User: The target is the putative HNH nuclease YajD.

Target sequence: MPWQPLRRCTEPGCNKRVKSGKCDEHKRNAQRQSDSRRGTRTERGYSNRWGEYRLLFLKTNPLCAHCHSAGVYKQATIVDHIIPIEGEGDVLFWPASNHQPLCAACHGRKTATTDPLTKQQRKAGMFREQEEAAQRRNDWVYEVAHE

Starting nanobody, numbered sequentially: EVQLVESGGGLVQPGGSLRLSCAASGFSFSFRDYIHWVRRAPGKGEELVARILLSYGGTYYADSVKGRFTISADISKNTAYLQMNSLRVEDTAVYYCARNSYPNVPGPGSLDFEHWGQGTLVTVSS

The predicted pose of the binder on its target:
């Protein structure tokens, strides 16, 4: 193989020299041997499970729900948590009733304008029924996804 | 039995206000639901008046009612609402509540919704 000179890591502001792409710190992806980036409690299985679910969800629900509500037909590219969640351990992470198909523009708008208010409403207990229902259904959704 | 039951219709003078309700029974509204108000005036076809997606999506209003009507919903009460202000004689119609959920969405301009209420009469007359 011909020798190649080292290059800078492609992460902005990083000065490390690498053969290509990002340095080990910015990628571990000399692999992220995968789970490297996700070494916490659940990262092992949940990111694969979520990734597979997300692709199926978007194939089944291809239209942005917010655009469609306004009469516009636009492809969804994101599975959005309707009530914003605090990570994969959140009781509202997995229930399908808390997922919606959005395009990037609608997701960005929701994140910037609606989600902060919804988070405050959640802290005030306004979604207690949804959280209780999600608690009862989390085990069922988990089992269906693994069968 | 899945049912939508409208209420709040009646006789009102031009310029008045009414609030329609649409209560679900036999099922619960969810964030995946679109709720619609459709009206049928005497001798006319059906007109989509308003739509809301319960997952905090946008709303739609017919041009004839924009600025005067407001659709809303309270999932915890299993009820959707249509607040009608500044009513005009031409708003006289039977008002129907309808519902569908993604992925079962009708095509553009279609009113082929999964569930319909029986309607409530609104009469605007001096």
């Amino acid at each position: 193989m011909p020798w190649q000179p080292l290059r800078r890591c492609t992460e902005p502001g990083c000065n490390k020299r690498v053969k290509s792409g990002k340095c080990d710190e910015h990628k571990r992806n000399a692999q992220r041997q995968s789970d490297s980036r996700r070494g916490t409690r659940t990262e092992r299985g949940y990111s694969n499970r979520w990734g597979e679910y997300r692709l199926l969800f978007l194939k089944t629900n291809p239209l942005c729900a917010h655009c469609h509500s306004a009469g516009v037909y636009k492809q969804a590219t994101i599975v959005d948590h309707i009530i914003p969640i605090e990570g994969e351990g959140d009781v509202l992470f997995w229930p399908a009733s808390n997922h919606q198909p959005l395009c990037a523009a609608c997701h960005g708008r929701k994140t910037a304008t609606t989600d902060p208010l919804t988070k405050q409403q959640r802290k005030a207990g306004m979604f207690r029924e949804q959280e209780e229902a999600a608690q009862r259904r989390n085990d069922w959704v988990y089992e269906v996804a693994h069968e | 039995e899945v049912q939508l039951v409208e209420s709040g219709g009646g006789l009102v003078q031009p310029g008045g206000s009414l609030r329609l309700s649409c209560a679900a029974s036999g099922f619960s509204f969810s964030f995946r639901d679109y709720i619609h108000w459709v009206r049928r005036a005497p001798g006319k076809g059906e007109e989509l008046v308003a739509r809301i997606l319960l997952s905090y999506g946008g709303t739609y209003y017919a041009d004839s009612v924009k600025g005067r009507f407001t659709i809303s919903a309270d999932i915890s009460k299993n009820t959707a609402y249509l607040q009608m202000n500044s009513l005009r004689v031409e708003d006289t119609a039977v008002y129907y509540c309808a519902r569908n959920s993604y992925p079962n969405v009708p095509g553009p301009g279609s009113l082929d919704f999964e569930h319909w209420g029986q309607g409530t009469l609104v009469t605007v007359s001096s």

Reply: Every structure and effect on binding described here comes from computer prediction, not laboratory measurement.

User: Explain how Y102→W, in the binder's CDR3, changes binding.

Reply: It erodes predicted binding. Y102 rests against the target's A65, Q100 and P101, but with tryptophan the binder cannot be placed reliably. The double ring may be too bulky here.

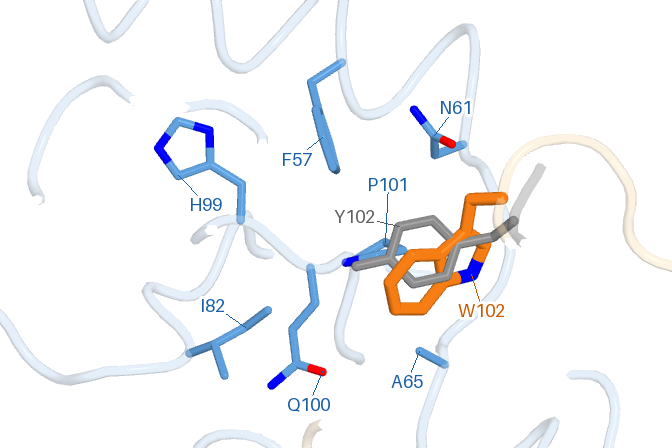
Y102→W, with the old side chain gray, the new one orange, and target residues including A65, Q100 and P101 blue. Only one of the repeated predictions is pictured each time, with dashes for its possible hydrogen bonds; the text goes by what most predictions agree on, which may be fewer bonds.

User: Does Y102→F do anything to binding at all?

Reply: Yes, it is predicted to strengthen it, and this candidate becomes the running best. Phenylalanine keeps the same target partners, A65, Q100 and P101, so the contacts alone don't explain the gain. Perhaps tyrosine's hydroxyl is costly to bury without a hydrogen bond.

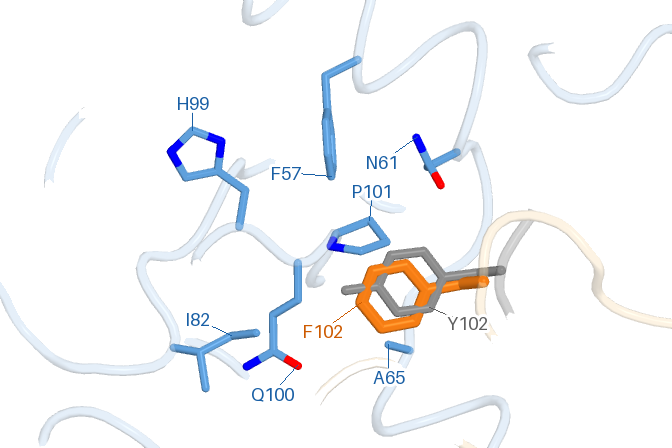
Y102→F beside target residues including A65, Q100 and P101.

User: Does L53→F, in CDR2, compromise binding relative to the running best?

Reply: Yes, predicted binding falls sharply. L53 lies against A65, H66 and S69 on a target helix, whereas phenylalanine yields no trustworthy complex. A rigid ring probably cannot fit where leucine does.

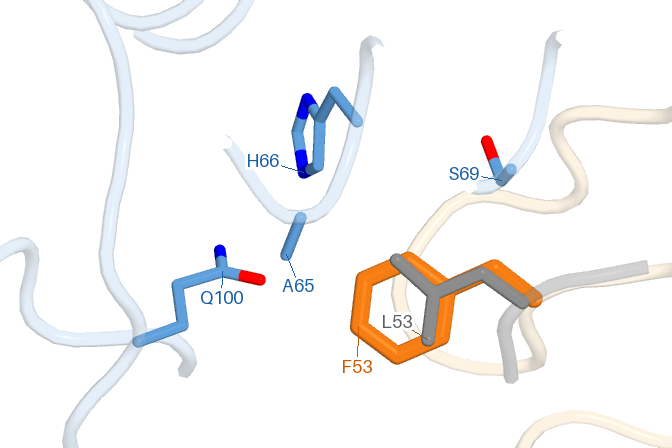
L53→F with the target's A65, H66, S69 and Q100.

User: How does F102→G change binding?

Reply: It erodes modelled binding. Glycine gives up the ring's contacts with the target's A65, Q100 and P101, and the binder shifts. Its R32 now reaches the target's I82 and S97, but its Y34 loses a hydrogen bond to the target's H68. The ring seems to anchor the binder's position.

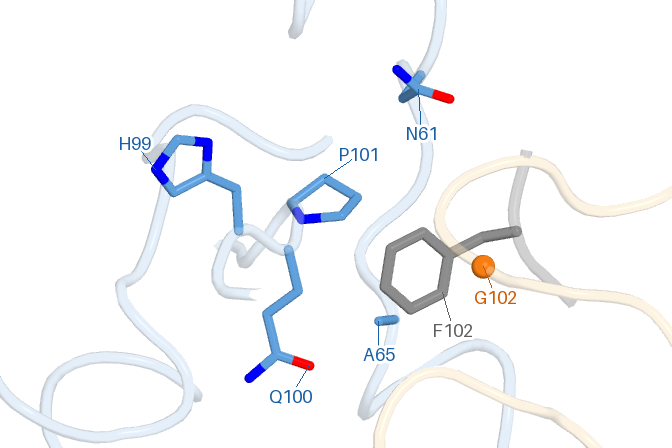
F102→G near target residues including A65, Q100 and P101.

User: Does S55→T, in CDR2, affect binding at all?

Reply: Yes, it greatly weakens predicted binding. S55 touches the target's I82 and hydrogen-bonds to its Q100; with threonine, no dependable arrangement emerges. The extra methyl may interfere with that bond.

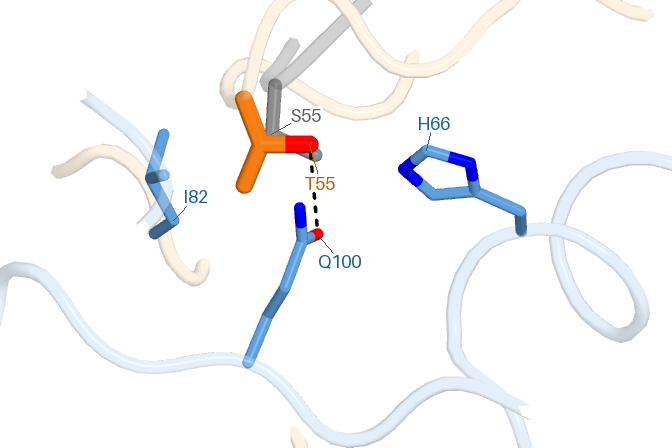
S55→T with the target's H66, I82 and Q100.

User: Does P108→K, in CDR3, compromise binding?

Reply: No, it roughly matches the running best in the prediction and is not carried forward. Lysine keeps proline's contact with the target's Y73 and adds a backbone hydrogen bond to it. Binder Y56 also meets target T114, but binder Y34 loses its bond to target H68, so the changes may cancel.

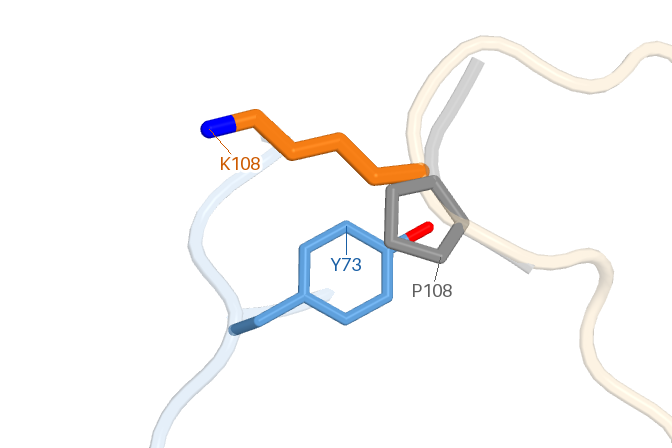
P108→K beside the target's Y73.

User: Briefly, how does V105→I, in CDR3, change binding?

Reply: It boosts predicted binding and joins F102 in the running best. Valine touches only the target's H68, while isoleucine also reaches L63 and Y73. That wider nonpolar contact apparently outweighs two losses: binder Y34's hydrogen bond to target H68, and binder L53's contact with target S69.

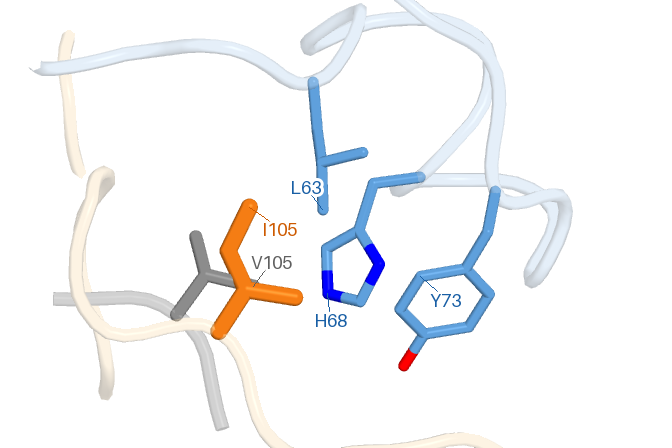
V105→I with the target's L63, H68 and Y73.

User: Does L53→N do anything to binding?

Reply: Yes, computed binding is far weaker. Leucine covers the target's A65 and H66, and the asparagine candidate has no convincing placement. The two side chains are similar in size, which suggests that this spot needs a nonpolar one.

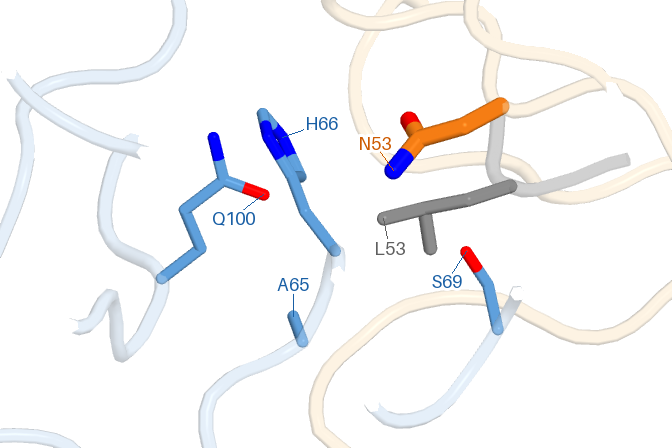
L53→N with the target's A65, H66, S69 and Q100.

User: With I105 in place, does S55→T compromise binding?

Reply: Yes, severely, according to the prediction. Threonine still touches the target's I82 but loses the hydrogen bond to Q100. The binder's Y34 and I105 also lose packing against the target's A65 and L63, respectively. Having a hydroxyl seems insufficient unless it can sit as serine's does.

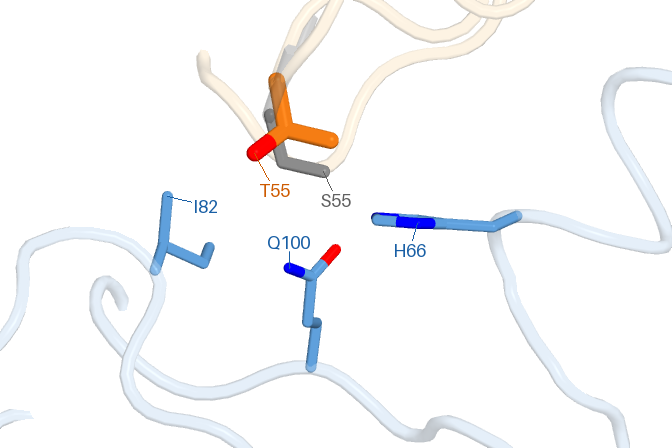
S55→T beside the target's H66, I82 and Q100.

User: How does Y34→N, in CDR1, change binding?

Reply: It erodes predicted binding badly. Y34 hydrogen-bonds to the backbone of the target's A65 and lies across A65, H68 and S69. With asparagine, the complex is uncertain; the side chain is probably too short to replace either the bond or the ring's broad surface.

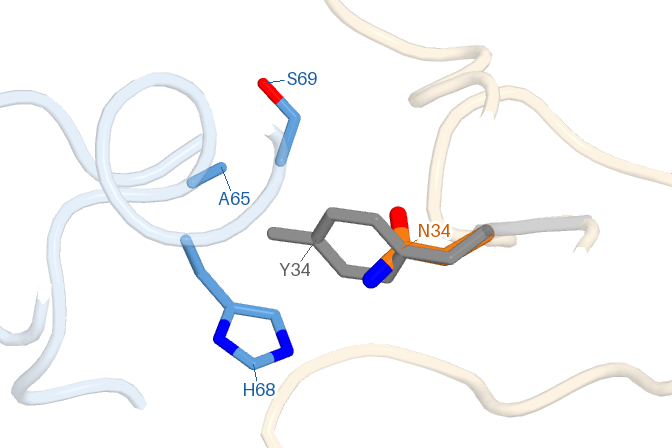
Y34→N, laid onto the earlier design's pose, with the target's A65, H68 and S69.

User: Does I105→P affect binding at all?

Reply: Yes, it weakens modelled binding greatly. Proline keeps no lasting hold on the target's L63, H68 or Y73. Although the binder's Y34 and L53 regain their earlier contacts, its G57 and P106 lose backbone hydrogen bonds to the target's S69 and Y73, respectively. Proline likely lacks the reach and may distort the loop.

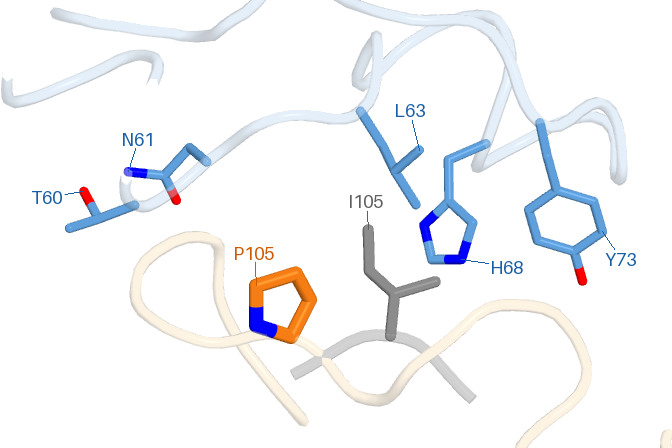
I105→P near target residues including L63, H68 and Y73.

User: Does R51→T, in CDR2, compromise binding relative to the running best?

Reply: Yes, the predicted loss is large. Arginine leans on the target's S69 and hydrogen-bonds to its backbone, whereas threonine only grazes it. The binder's Y34, P103 and I105 each lose a contact too, suggesting that the long side chain steadies the wider interface.

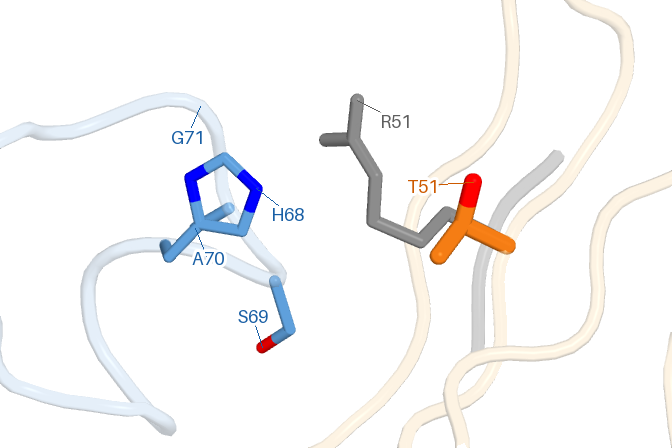
R51→T with the target's H68, S69, A70 and G71.

User: How does L53→A change binding?

Reply: It sharply erodes expected binding. Leucine's fit against the target's A65 and H66 gives way to a complex that cannot be modelled reliably. Alanine is nonpolar but presumably too small, so size, shape and polarity all appear to matter here.

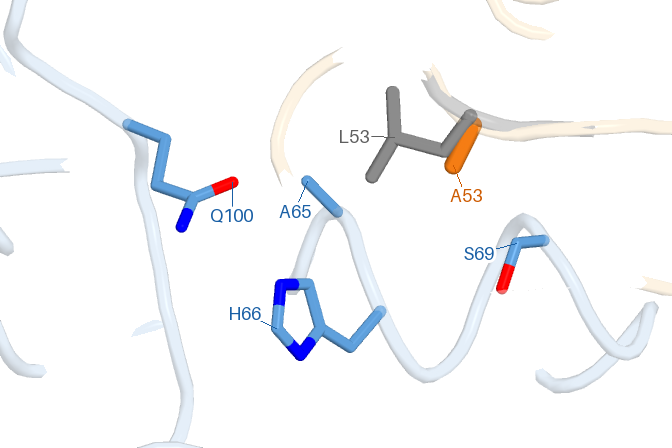
L53→A, laid onto the earlier design's pose, with the target's A65, H66, S69 and Q100.

User: Does F102→A do anything to binding?

Reply: Yes, predicted binding is much weaker. Without the ring against the target's A65, Q100 and P101, the binder finds no reliable position. As with glycine, the likely cause is lost packing surface.

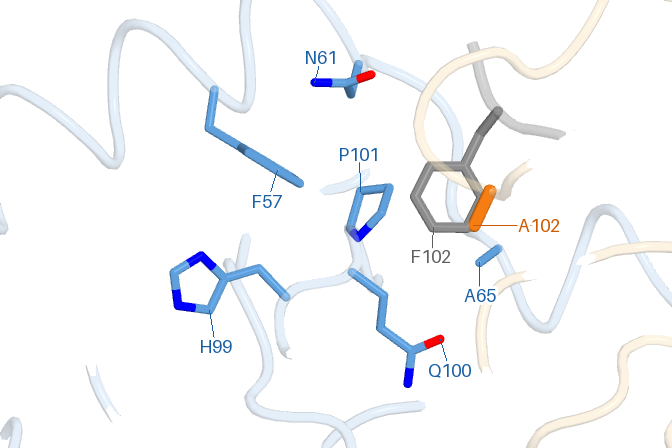
F102→A near target residues including A65, Q100 and P101.

User: Does P103→S, in CDR3, compromise binding?

Reply: No, it is a large predicted improvement and becomes the running best. Proline presses against the target's T60 and N61, which serine only brushes, but the neighbouring binder residue F102 now reaches the target's F57 and N61. Removing proline's constraint may let the loop seat that ring more fully.

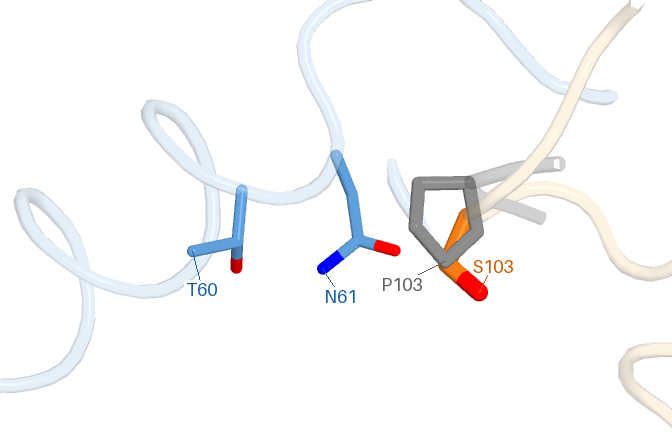
P103→S beside the target's T60 and N61.

User: How does P106→N, in CDR3, change binding?

Reply: It erodes predicted binding, so proline stays. Both residues make a backbone hydrogen bond to the target's Y73, leaving the loss unexplained by contacts. Proline's rigidity may help at this point in the loop.

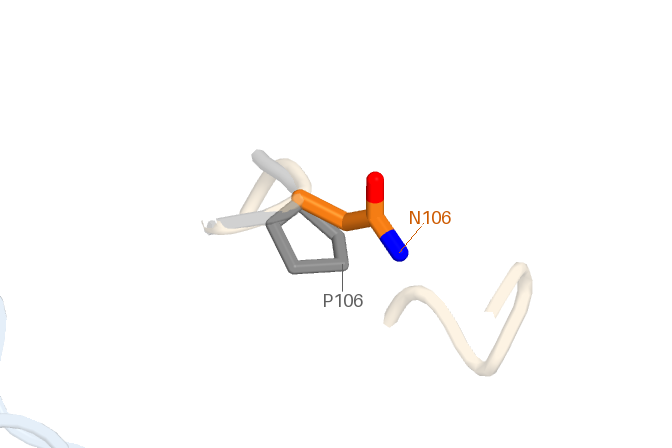
P106→N, with no target residue close enough to be drawn.

User: Which candidate is best overall?

Reply: The one carrying the mutations Y102→F, P103→S and V105→I, which is predicted to bind far better than the start and has a confidently modelled interface.

Final sequence: EVQLVESGGGLVQPGGSLRLSCAASGFSFSFRDYIHWVRRAPGKGEELVARILLSYGGTYYADSVKGRFTISADISKNTAYLQMNSLRVEDTAVYYCARNSFSNIPGPGSLDFEHWGQGTLVTVSS

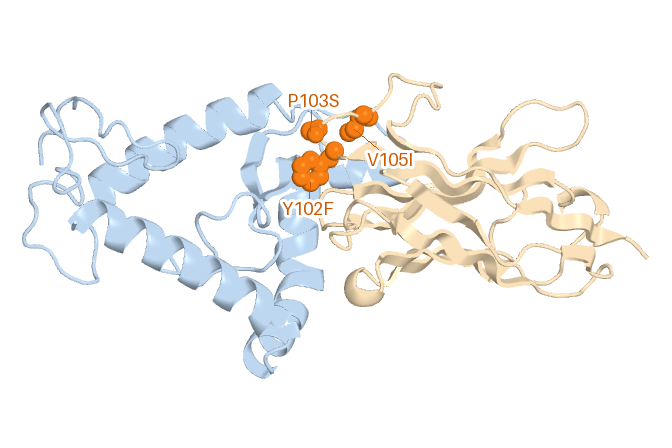
The whole final complex, with the target pale blue, the binder pale orange, and side chains that differ from the start as orange spheres.

User: What does this target want from a binder?

Reply: The predictions favor a close fit around the target's helical residues A65, H66, H68 and S69. On the binder, that means tyrosine at 34 for packing and a hydrogen bond, a long donor such as arginine at 51, and a medium-sized nonpolar leucine at 53. Nearby, a small serine at 55 bonds to the target's Q100, and the binder's F31, never varied, covers the target's I82 and I83.

In CDR3, they favor phenylalanine at 102, with serine rather than proline beside it at 103. Isoleucine at 105 spans the target's L63, H68 and Y73, and proline is preferred at 106, where the backbone bonds to that same Y73. Position 108 tolerates lysine without benefit.

They argue against enlarging or shrinking the side chains at 53 and 102, making 53 polar, adding a branch at 55, shortening 34 or 51, and placing proline at 105.